The starting design is a 75-residue helical minibinder that lays its second and third helices across strands and loops of its target, a response regulator of citrate/malate metabolism from Haloferacaceae. The structures and binding effects described here are a model's predictions, plausible but unmeasured.

Target: MERERDKHGQYSSQITLEDVLDVLSSADTPVLTAKHVADALDCSSESARQKLHQLHEEGRVGKMDVGARAVVWWPAE

Starting design: SIEEVERKIERAMREVLESFEPSGSINAALRRFMRRVQRIVERLVSEEESEEFHERAAEAIVEVMRRFRRLLRAR

Here is the predicted structure of the unmutated complex.
Amino acid sequence: MERERDKHGQYSSQITLEDVLDVLSSADTPVLTAKHVADALDCSSESARQKLHQLHEEGRVGKMDVGARAVVWWPAE
Amino acid sequence: SIEEVERKIERAMREVLESFEPSGSINAALRRFMRRVQRIVERLVSEEESEEFHERAAEAIVEVMRRFRRLLRAR
């Protein structure tokens, strides 16, 4: 039943690519982890990672691996 | 150690700040700094297999980048 959510960028079951870009662009640091994005959007880290990877495939964000298990992300201009 | 990673990142930050032209692009300086950070990570963090170490290194990068941007904007 919780899938009845509005599209105003709240906790809807599907966060958008634009939601993620807004978080990165408005952050007080140039880079964030997927966990930071997930916390900001009140979603799972997996959901945030999926959108971040899609944005990266589209050239809309950059990323840097920090070892095998962590990544930092930033918005492409 | 995480402290060694932090020290090398701090030194790289200073070197980029020293080369930053006041009229230059903040985003270009951020990218230049990120390339330096990437090399440090590849050397020191890739040798560690601990997920906790990787996550702490990423958190340290987030914090140093916050300070770096603040310093750039203060100029």

Helix 2 covers the target's Met64 and Val66, while helix 3 runs from the target loop at Gly67–Arg69 to the one at Ala27–Leu32. Each variant is made from the template, the best design up to that point.

H54G removes a helix 3 histidine that lies against target Gly67, Ala68 and Arg69 and hydrogen bonds to that loop's backbone. The variant ranks about level with the template and is not kept. Gly54 only grazes target Val66 and Ala70, so those hydrogen bonds seem dispensable.

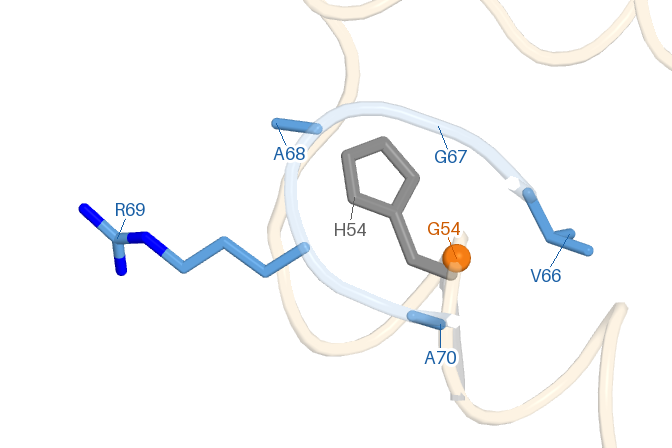
H54G beside target Val66–Ala70, with the old side chain in gray, the new residue in orange and the target in blue. The close-ups each come from a single predicted structure, whose polar contacts are dashed; only those that persist from model to model count as bonds in the text.

L30M, H54L and I61V together alter the helix 2 contact with target Pro30, the same histidine, and a helix 3 isoleucine on target Met64 and Val66. The combination ranks far worse. Met30 still meets Pro30, Leu54 reaches only Gly67, Val61 trades Val66 for target Val72, and binder Ala58 also leaves Val66. Thinner cover over Val66 may be the cost, though no mutation is isolated.

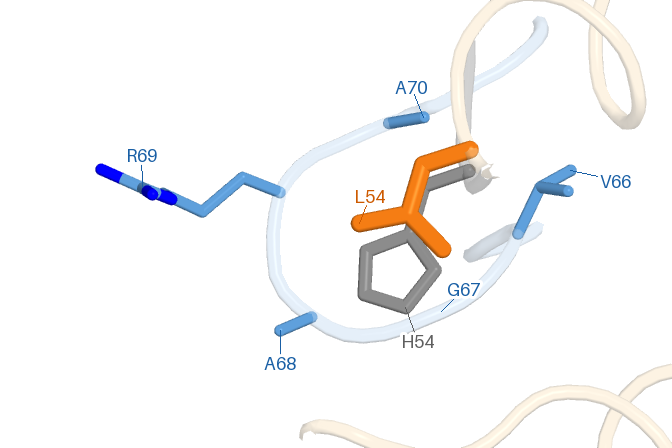
H54L next to target Val66–Ala70.

In helix 3, R66Y replaces an arginine that forms a salt bridge with target Asp28 and touches Thr29. Predicted binding is essentially unchanged, and the template stays. Tyr66 keeps both neighbors and the backbone hydrogen bond with Thr29, suggesting that the charge pair adds little.

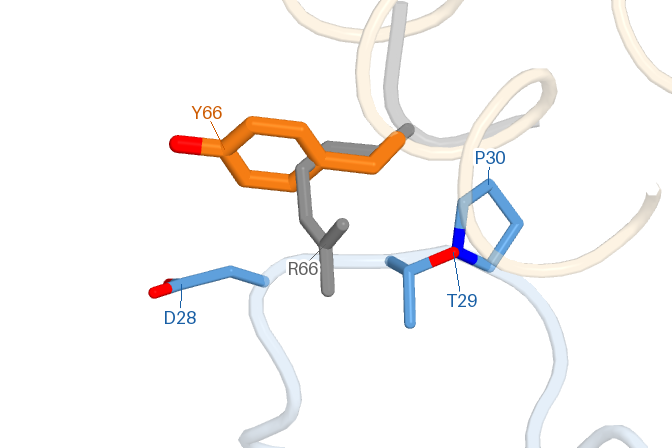
R66Y with target Asp28, Thr29 and Pro30.

R31V changes a helix 2 arginine that has no lasting contact with the target. The mutation is computed to be neutral and is set aside. The valine finds no partner either, and binder Glu47 settles against target Gly67 and Ala68 without evident benefit.

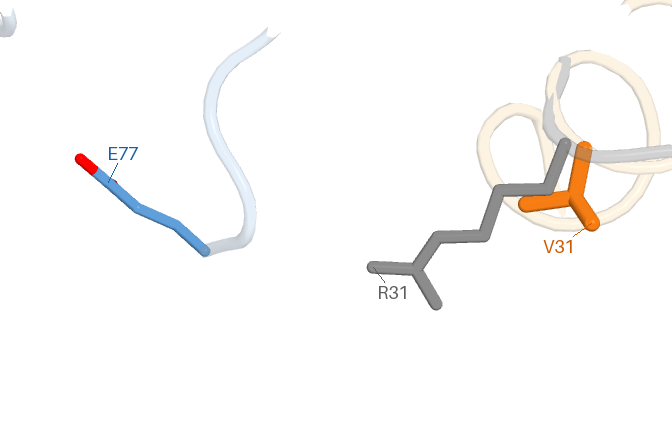
R31V near target Glu77.

V37I enlarges a helix 2 valine resting on target Met64. It is predicted to boost binding and joins the template. Ile37 touches the same methionine, and its extra carbon probably fills the space beside that flexible, nonpolar side chain more snugly.

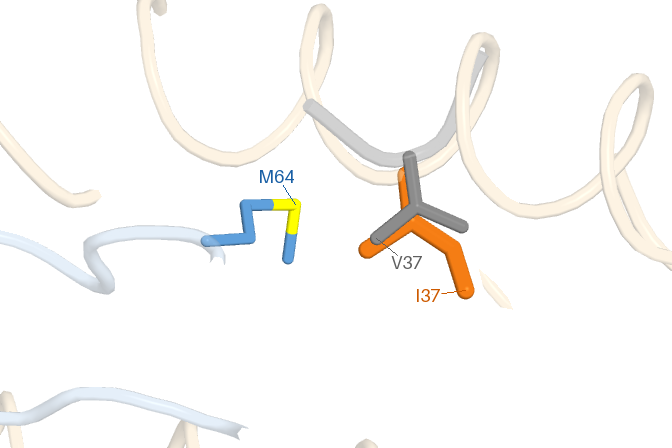
V37I against target Met64.

R32E reverses a charge on helix 2, at a position that does not engage the target. The ranking hardly moves, so Arg32 stays. Glu32 is equally unengaged, which likely explains the indifference.

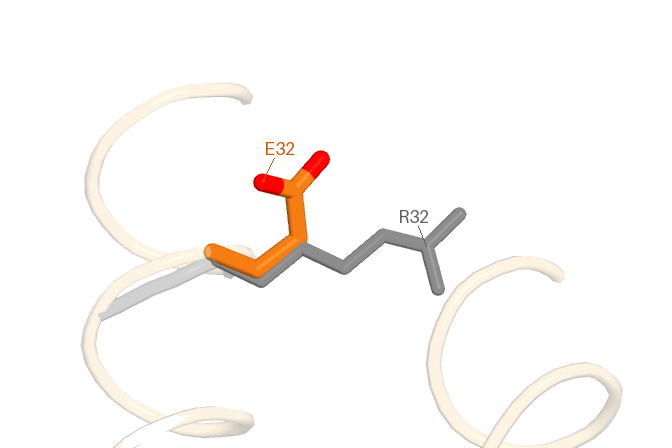
R32E, with no target residue close enough to show.

E63S shortens a helix 3 glutamate that lacks a steady target partner. By the model, this variant is about as likely to bind as the template, which is retained. Ser63 also remains out of contact.

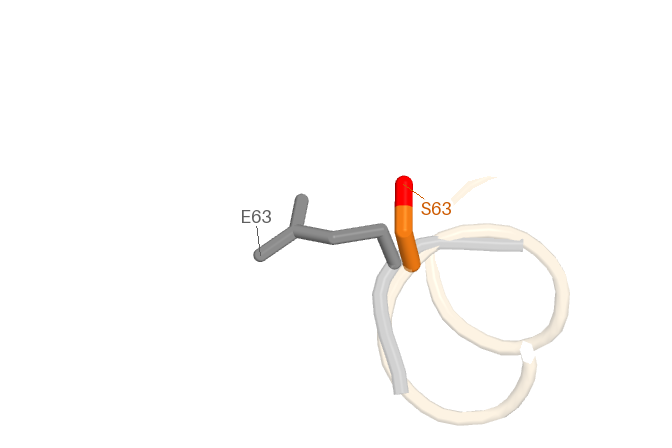
E63S, with no target residue in range.

F33L swaps an aromatic ring in helix 2, also outside the interface, for a smaller aliphatic side chain. The mutation is computed to be favorable and is carried forward. Leu33 makes no consistent target contact, so the interface does not explain the gain; the binder's own helices may fit together better.

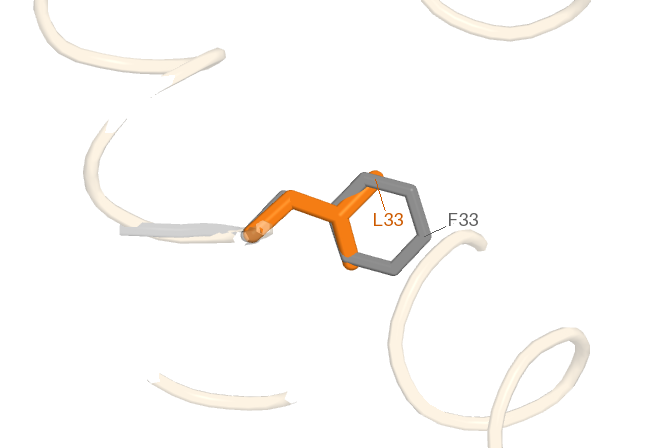
F33L, with no target residue nearby.

I61V, M65L and R66H all fall in helix 3, where Ile61 touches target Val66, Met65 covers target Pro30 and Val31, and Arg66 holds target Asp28 and Thr29. Together they are predicted to destabilize the complex. Val61 merely brushes target Val72, Leu65 keeps the methionine's partners, and His66 loses the salt bridge. Backbone hydrogen bonds from binder positions 62 and 66 to Thr29 disappear, hinting that the helix sits less closely.

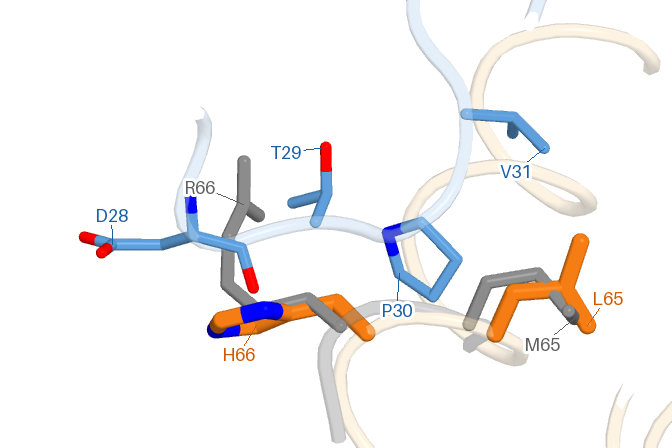
R66H and M65L along target Asp28–Val31.

The next variant combines E51A, at a helix 3 glutamate touching target Arg69, with M65Y and R66Q over the target's Asp28–Val31 stretch. It ranks worse. The new residues keep their predecessors' neighbors, but the Asp28 salt bridge goes, and binder Met34 and Val62 both leave target Val31. The bulky tyrosine may crowd them off, although its effect cannot be separated from the others.

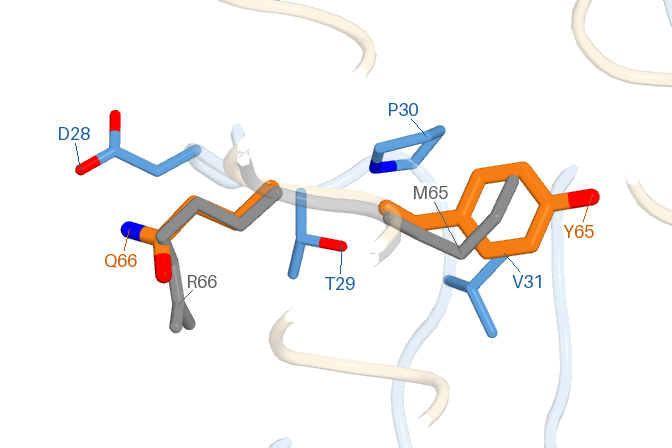
R66Q and M65Y facing target Asp28–Val31.

V62F puts a ring where a helix 3 valine nestles among target Thr29, Val31, Leu32 and His36. This is predicted to diminish binding. Phe62 loses Val31 and the backbone hydrogen bond with Thr29, while binder Arg66 gives up its own Thr29 bond and its packing against target Asp28. The site appears too tight for phenylalanine.

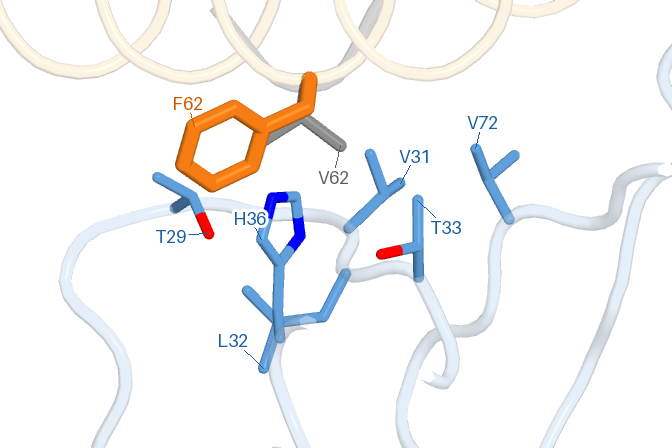
V62F among target Thr29, Val31, Leu32 and His36.

K8A and I9L, in helix 1 and clear of the target, accompany M34R, which replaces a helix 2 methionine touching target Val31, Met64 and Trp74. The variant ranks better, and all three enter the template. Arg34 retains only Trp74, while binder Arg31 gains a salt bridge to target Glu77, and binder Ile37 and Glu47 pick up contact with target Met64 and Gly67, respectively. A cation beside an aromatic ring is often favorable and may help here, but the credit belongs to the set.

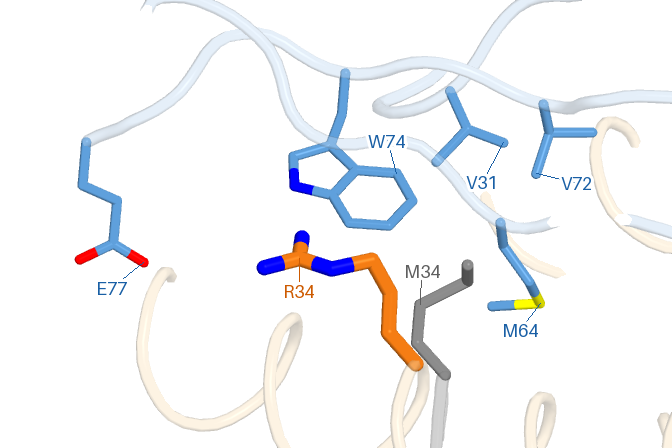
M34R with target Val31, Met64, Trp74 and Glu77.

R31G, E59T and M65L change the arginine now paired with target Glu77, a helix 3 glutamate hydrogen bonded to target His36, and the methionine on target Pro30 and Val31. By the model, the result is less likely to bind. Gly31 and Thr59 lose their partners, Leu65 keeps its own, and binder Val62 drops its bond to target Thr29. A new salt bridge from binder Arg70 to target Asp28 apparently cannot make up for this, and glycine may also loosen helix 2.

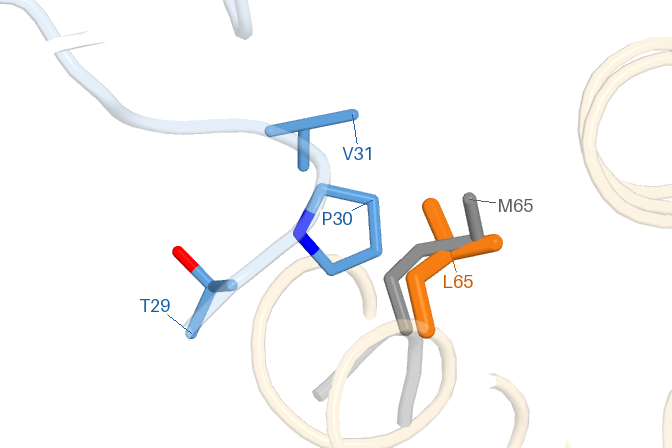
M65L over target Thr29, Pro30 and Val31.

R34K, E51K and E55R place basic side chains where the template touches target Trp74 and Arg69 and skims target Ala70, respectively. The computed effect is negligible, and none is adopted. Each new residue keeps the same neighbor, though binder Glu47 lets go of target Ala68. Lysine seems an adequate stand-in beside Trp74, and this end of helix 3 appears tolerant of charge reversal.

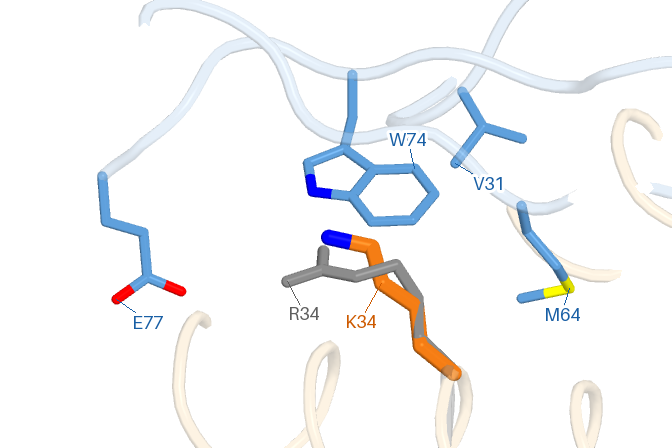
R34K near target Val31, Met64, Trp74 and Glu77.

R69Q, late in the binder's helix 3, replaces an arginine that hydrogen bonds to the backbone of target Ala27 and leans on Thr29 and Pro30. It ranks about the same, leaving the template as it is. Gln69 touches only Pro30, so the longer reach looks unnecessary.

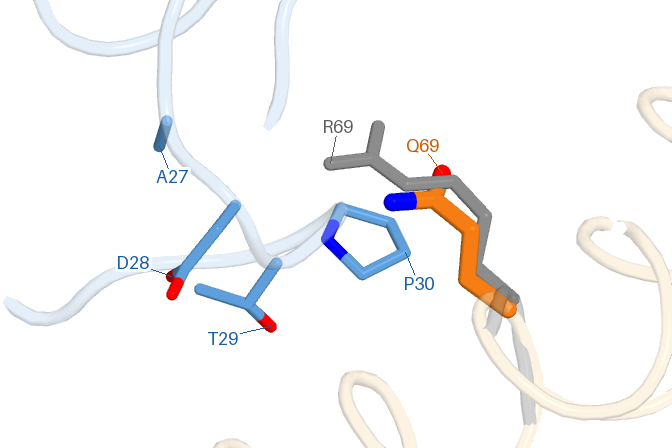
R69Q beside target Ala27–Pro30.

Q38A, A57Y and M65R alter a helix 2 glutamine on target Met64, a helix 3 alanine at the fringe of target Val66, and the methionine over target Pro30 and Val31. The set is computed to be strongly unfavorable. Ala38 scarcely reaches Met64, Tyr57 stays marginal, and binder Val45 and Ile61 lose target Val66 and Val72, respectively. Arg65 still lies on Pro30 and Val31, so a charge on that nonpolar patch is one plausible cause, and reduced packing on Met64 another.

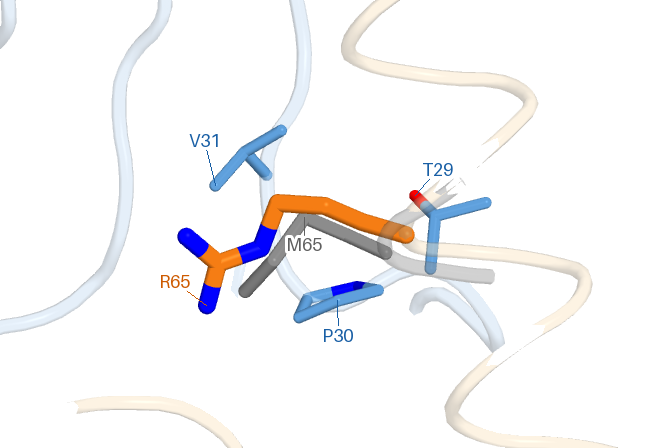
M65R against target Thr29, Pro30 and Val31.

The best design overall carries K8A, I9L, F33L, M34R and V37I. It ranks far better than the start, and its interface is predicted with confidence.

Final design: SIEEVERALERAMREVLESFEPSGSINAALRRLRRRIQRIVERLVSEEESEEFHERAAEAIVEVMRRFRRLLRAR

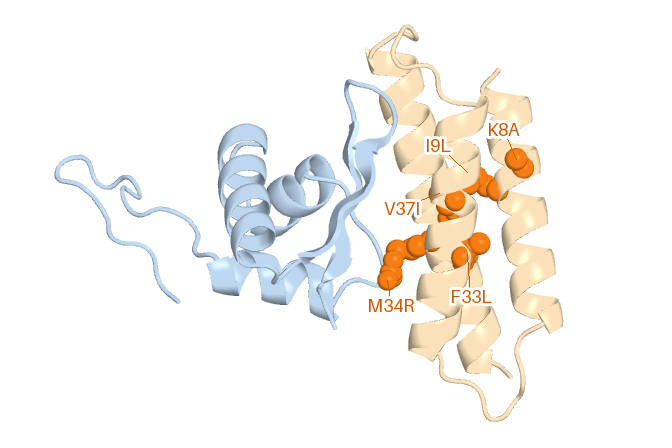
The final complex, with the target in pale blue, the binder in pale orange and side chains that differ from the start as orange spheres.

The predictions favor a nonpolar binder face fitted to the target's Pro30, Val31, Met64 and Val66. On the binder, that means isoleucine over valine at 37, a compact valine at 62, and Ile61 and Met65 left in place. Every variant changing either of those last two ranks worse, though always with other mutations present. Leucine is preferred to phenylalanine at 33, outside the interface. At the rim, the favored arrangement has a basic residue at 34 beside target Trp74, binder Arg31 paired with target Glu77, and binder Glu59 bonded to target His36, although none of these interactions is tested alone.

Binder positions 54, 66 and 69 each tolerate the single substitution tried, despite losing polar contacts. The changes to avoid, by the model, are a bulky ring at 62 and combinations that uncover target Val66 or Val31 or break the backbone hydrogen bonds with target Thr29.